Student: The target is a UPF0033 domain-containing protein, possibly just one domain of it, and the binder is a nanobody.

Target sequence: MAEQKVDVKGETCPVPLVEARKALRKAAPGDIVEIEGTHPASKKEIPMAVEALGLELVDIQEKNGVWTIKIRK

Starting nanobody: QVKLEESGGGLVQAGRSLRLSCAASEHTDNLLEMGWFRQAPGKERESVAVIRSPLDRTSYADSVKGRFTISRDNAKKTLYLQMNSLKPEDTAVYYCAARRYGSKEFDSWGQGTQVTVSS

In silico complex, binder last:
Amino acid sequence: MAEQKVDVKGETCPVPLVEARKALRKAAPGDIVEIEGTHPASKKEIPMAVEALGLELVDIQEKNGVWTIKIRK
Amino acid sequence: QVKLEESGGGLVQAGRSLRLSCAASEHTDNLLEMGWFRQAPGKERESVAVIRSPLDRTSYADSVKGRFTISRDNAKKTLYLQMNSLKPEDTAVYYCAARRYGSKEFDSWGQGTQVTVSS
Repeated sequence: MAEQKVDVKGETCPVPLVEARKALRKAAPGDIVEIEGTHPASKKEIPMAVEALGLELVDIQEKNGVWTIKIRK
Repeated sequence: QVKLEESGGGLVQAGRSLRLSCAASEHTDNLLEMGWFRQAPGKERESVAVIRSPLDRTSYADSVKGRFTISRDNAKKTLYLQMNSLKPEDTAVYYCAARRYGSKEFDSWGQGTQVTVSS
């Protein structure tokens, strides 16, 4: 099981979602993709895309305007 | 752990309405599910309404469908239960609950707020 970290702090749509999809495409089944960002709309869009792909959202957190989303491939 | 605090309970006449609020210690978008549960004296706690992220899909106990509405406001970190057409059978302690992503069950609970419906 591997873990990828994707840093999209300061980026706005569509960049956070595009980078999340790219990381998920490269990940092997069972891998964790962790995405860190600041754009509020992307905090909502990424979970929606993950559910549409049938993948598991493992964790979502936010502190000081910085959110993290963990996804299992 | 998500800290949850309910408010809005009280004594109300049958047929009237109440709105419960639940203040959470973090944004509700962080949570997989939030819900309202209730426990009447001598009965087991039962699910009343659940809202599930990210699409805000809702489910309700049959006994409250059409009368109760669950909703949330992510910016205000608040979960709501609008209770219309209250009946004496709705008398219970109402609990706010939350389920984090990755959890198998509701893992955070409020202290409860009493709702009493008089005939």

Where is the site?

Tutor: It spans a helical patch of the target, with K43, K44, P47, M48 and E51, and a strand from L57 to E62. Numbering runs sequentially along each chain, not by an antibody scheme. Every structure and outcome here is computed, not measured.

Student: The starting nanobody is our working design. Would Y101F, in CDR3, hurt its grip?

Tutor: Yes, it is predicted to weaken binding. The tyrosine rests against the target's L57, D59 and I60. Phenylalanine loses D59, suggesting that the hydroxyl helps beside that acidic residue. A new contact between binder H27 and target E62 does not compensate.

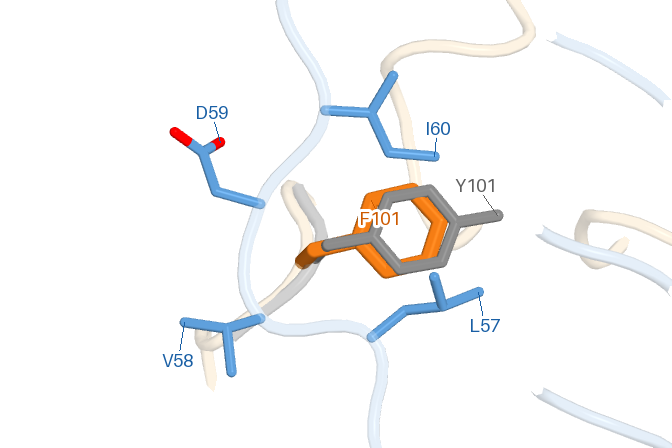
Y101F beside target L57 to I60, with the old side chain gray, the new one orange and target residues blue. These views use one predicted model apiece and draw its polar contacts as dashes; some don't hold up in repeat predictions, and the text doesn't count them.

Student: How should S53A/Y101F/G102Y rank against the working design?

Tutor: Far below it in predicted binding, with no reliable placement on the target. Beforehand, S53 in CDR2 grazes target E51, and G102 in CDR3 forms a backbone hydrogen bond with target V58. A bulky tyrosine might disturb that pairing, but the three edits cannot be separated.

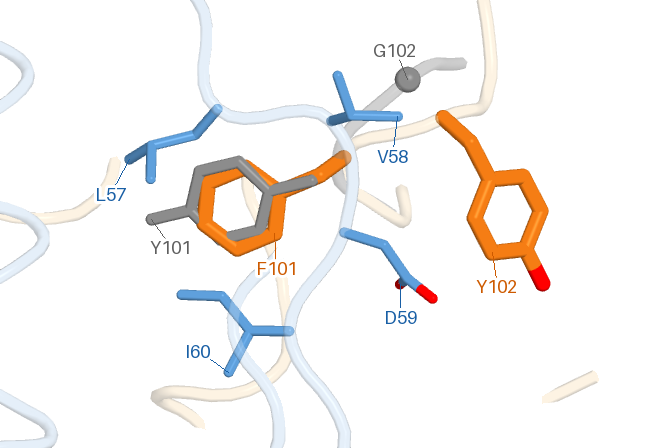
The Y101F/G102Y edits beside target L57, V58, D59 and I60.

Student: Does Y101I increase binding, decrease it or leave it unchanged?

Tutor: Predicted binding decreases sharply, and the nanobody finds no convincing position. Short, branched isoleucine probably cannot cover the target's L57, D59 and I60 as a flat ring does.

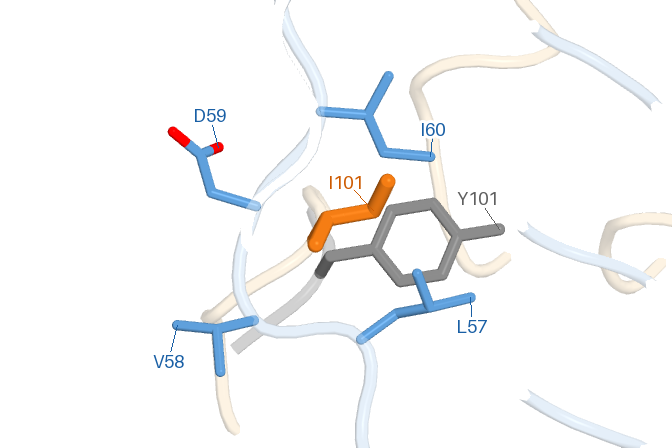
Y101I laid onto the earlier design's pose, beside target L57 to I60.

Student: How does L55F, in CDR2, change affinity?

Tutor: It is predicted to raise it, so this becomes the working design. Leucine contacts target M48, while phenylalanine also reaches E51. Methionine sits well against aromatic rings, and the broader side chain probably covers more of the helix.

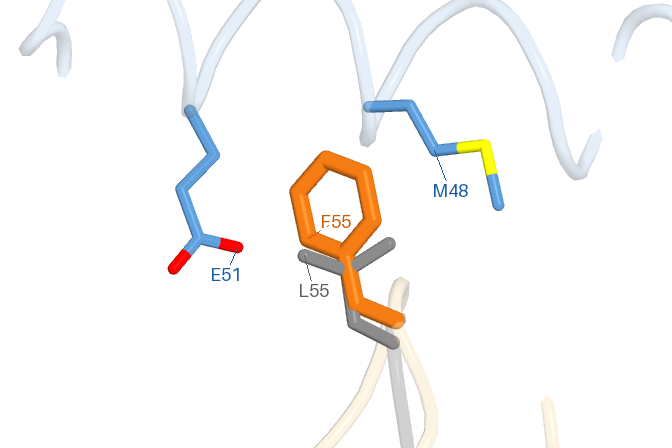
L55F beside target M48 and E51.

Student: Would E33A, in CDR1, hurt the grip?

Tutor: Yes, predicted binding falls steeply, and no dependable complex emerges. Binder E33 has no lasting contact with the target, so the contacts do not explain this. It may support the nanobody's loops.

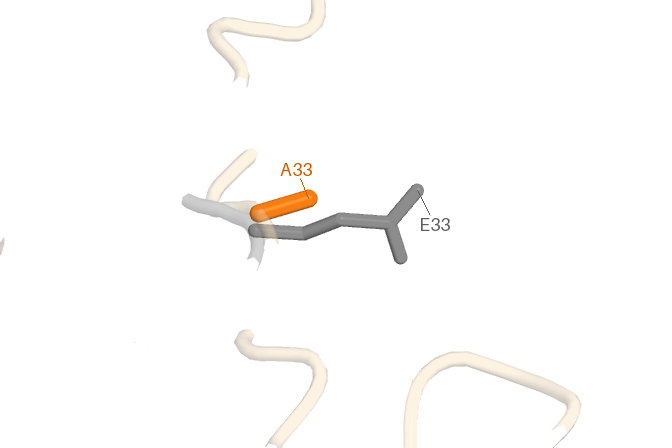
E33A, with no target residue close enough to draw.

Student: Where should D107S, in CDR3, rank?

Tutor: Far below the working design in the prediction. Neither side chain holds on to the target, yet the nanobody shifts position, perhaps because the loop's shape changes.

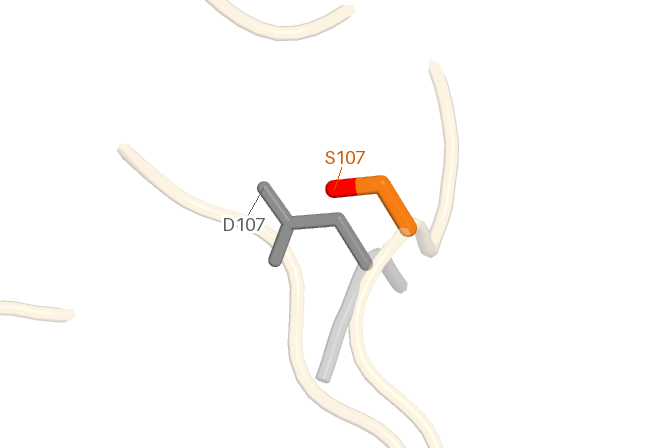
D107S, with no target residue within drawing range.

Student: How would you classify the effect of K104R, also in CDR3?

Tutor: As a decrease in predicted binding. The positive charge stays, and neither residue consistently touches the target, so the cause is unclear.

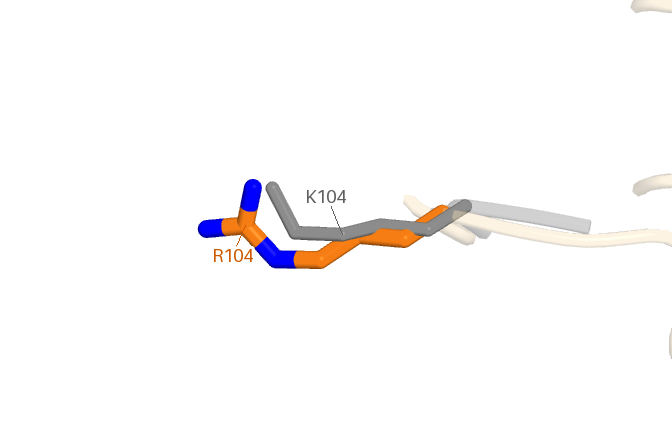
K104R, with no target residue near enough to show.

Student: What does P54S/D56S/Y101M do to affinity?

Tutor: It is expected to lower it greatly, leaving no credible binding arrangement. The edits remove the CDR2 proline lying on target P47 and M48, a nearby aspartate with no stable target contact, and the CDR3 ring on the strand. Any of them could contribute.

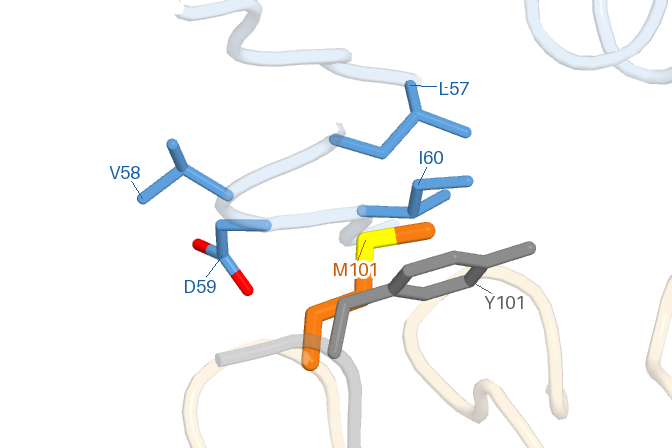
Y101M laid onto the earlier design's pose, beside target L57 to I60.

Student: Would L32K/K104R/D107S hurt the grip?

Tutor: No, it is predicted to improve it, and all three edits join L55F in the working design. In CDR1, L32 has no regular target partner, whereas K32 forms a salt bridge with target E51. R104 and S107 still make no lasting contact. Since each of those fares worse alone, the lysine is a plausible contributor, but it is never tried by itself and the edits may depend on each other.

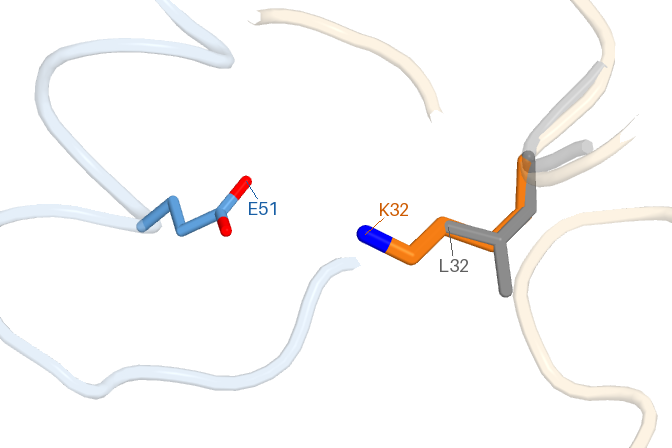
L32K beside target E51.

Student: How should Y101H rank?

Tutor: Below the working design in predicted binding. Histidine keeps target L57 and I60 but loses D59, and binder N30 slips off I60. A smaller polar ring apparently lacks tyrosine's reach.

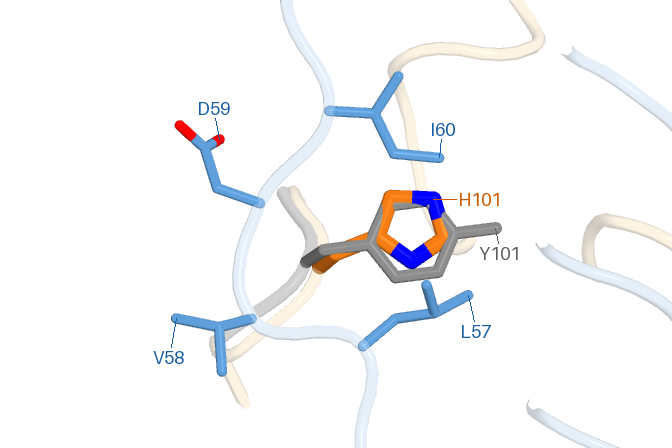
Y101H beside target L57, V58, D59 and I60.

Student: Is binding increased, decreased or unchanged by R57H, in the nanobody's CDR2?

Tutor: About unchanged in the prediction, so arginine stays. Neither residue keeps a steady hold on the target in this comparison, which may explain the tolerance.

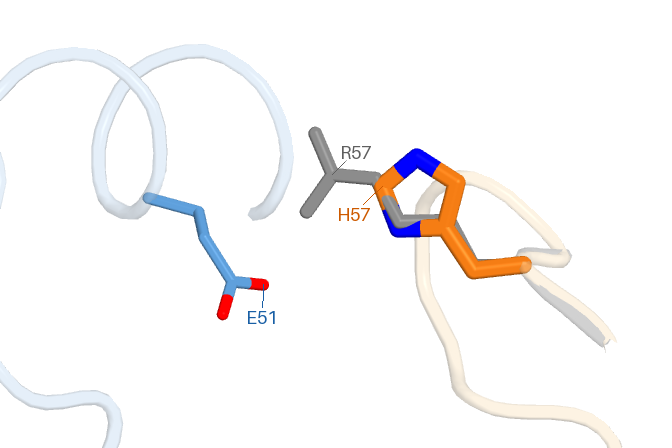
Binder edit R57H near target E51.

Student: How does N30T, in CDR1, change affinity?

Tutor: It is predicted to lower it substantially. Asparagine hydrogen-bonds to target K43 and nestles against I60 and Q61. Threonine only brushes K43, I60 and E62, probably because it lacks the amide's reach. Binder D29 gains a salt bridge with K43, and binder R72 is no longer near the like-charged target K44, but these are not enough.

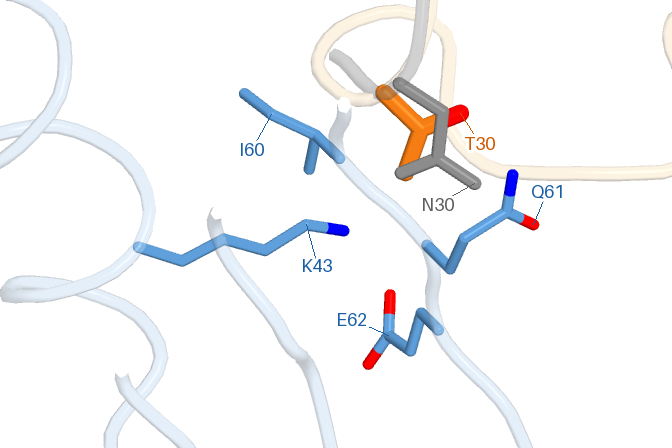
N30T beside target K43, I60, Q61 and E62.

Student: Would D29Q, next door, hurt the grip?

Tutor: Yes, predicted binding is much weaker, with no trustworthy placement. The aspartate only skims target K43, K44 and I60, but charges attract without tight contact. Neutral glutamine presumably gives up the pull of those lysines.

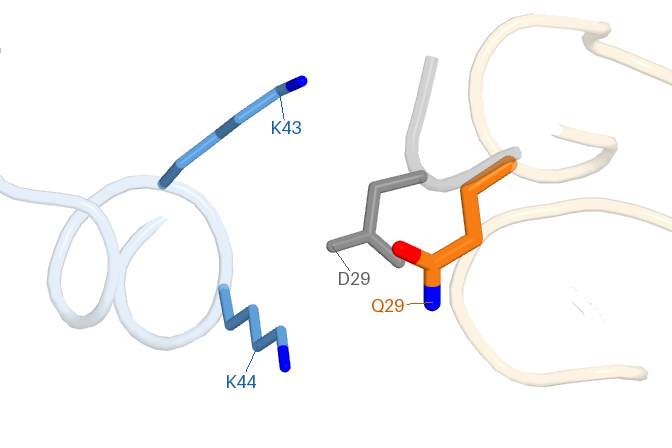
D29Q beside target K43 and K44.

Student: Where should P54M rank?

Tutor: Below the working design, by prediction. Methionine touches target P47, M48 and E51, just as proline does. Binder D29 and R100 gain salt bridges with target K44 and D59 respectively, while binder K32 loses its bridge to E51. Those contacts give no clear explanation, though proline's rigidity may help shape CDR2.

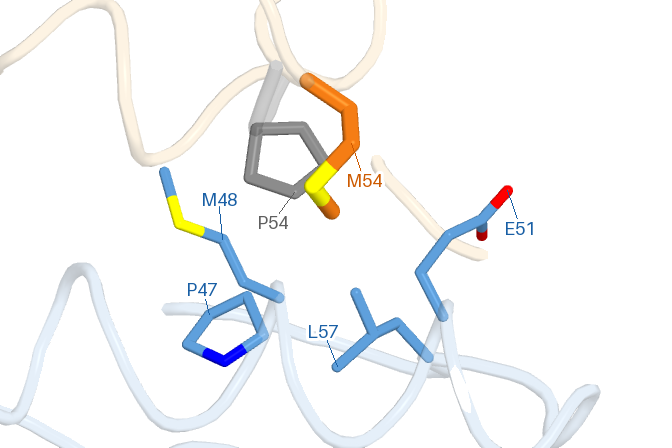
P54M beside target P47, M48, E51 and L57.

Student: How would you classify S53G?

Tutor: As an increase in predicted binding, so it enters the working design. Both residues merely graze target E51. Elsewhere, binder R100 gains a salt bridge with target D59, binder R72 leaves the vicinity of target K44, and the bridge from binder K32 to E51 disappears. Glycine may let CDR2 settle differently, with indirect benefits.

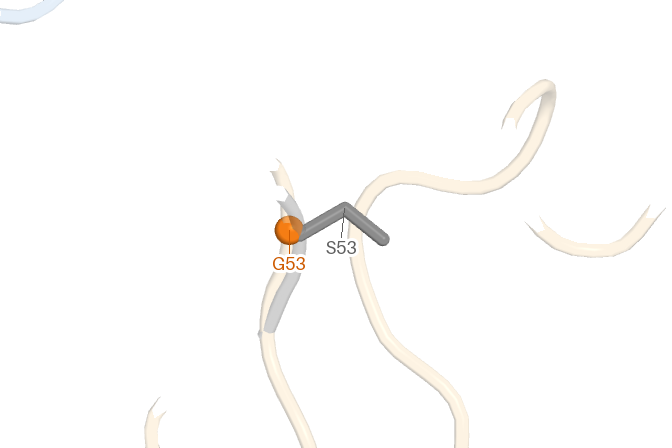
S53G, with no target residue close enough to draw.

Student: How does Y101F change affinity in this working design?

Tutor: It is again predicted to lower it. The ring keeps target L57 and I60 and loses D59, which strengthens the case for the hydroxyl.

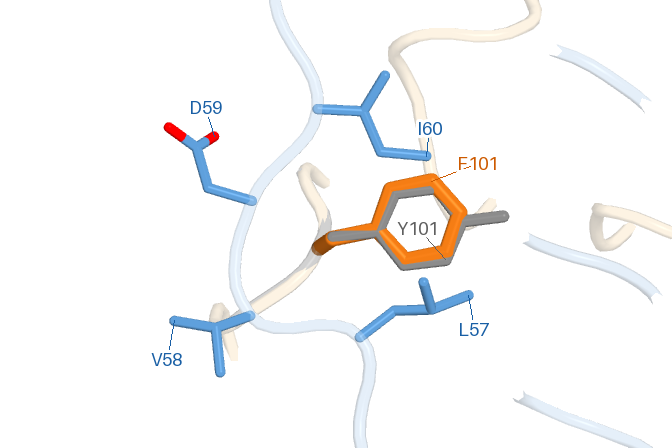
Y101F in the updated design, beside target L57 to I60.

Student: Would G102V hurt the grip?

Tutor: Yes, it is expected to weaken binding. Glycine by now only lightly touches target L57 and V58. Valine makes a backbone hydrogen bond with V58 and leans on D59, but binder Y101 loses its own D59 contact. The added side chain may displace a more valuable neighbor.

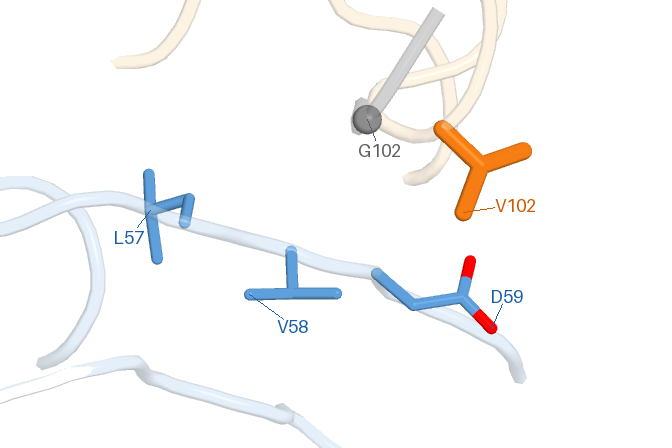
G102V beside target L57, V58 and D59.

Student: Which design is best overall?

Tutor: The one carrying L32K/S53G/L55F/K104R/D107S. Its predicted binding is far better than the starting nanobody's, and its interface is modelled with confidence.

Final sequence: QVKLEESGGGLVQAGRSLRLSCAASEHTDNLKEMGWFRQAPGKERESVAVIRGPFDRTSYADSVKGRFTISRDNAKKTLYLQMNSLKPEDTAVYYCAARRYGSREFSSWGQGTQVTVSS

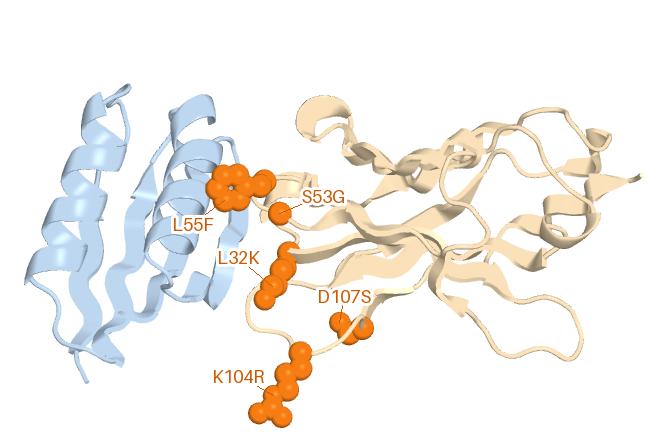
The final complex, with the target pale blue, the binder pale orange and side chains that differ from the start as orange spheres.

Student: What does this target want from a binder?

Tutor: The predictions favor covering both the strand and the helix. On the strand, they favor tyrosine at binder position 101, spanning target L57, D59 and I60, with little glycine beside it at 102. Binder R100 adds a salt bridge to target D59 and a hydrogen bond to the backbone of I60, although no trial edits it.

On the helix, they favor the binder's rigid P54 against target P47, M48 and E51, aromatic F55 over M48 and E51, and flexible G53 just before them. Near the target's lysines, they favor acidic D29, which bridges to K44 in the final model, and the amide of N30, which bonds to K43. Binder R57 ends up paired with target E51, though its earlier replacement makes little difference.

The predictions argue against replacing the binder's Y101 or P54, enlarging G102, swapping out N30 or neutralizing D29. They also favor keeping binder E33 despite its lack of direct contact, and treating L32K/K104R/D107S as a set, since the latter two edits each lower predicted binding alone.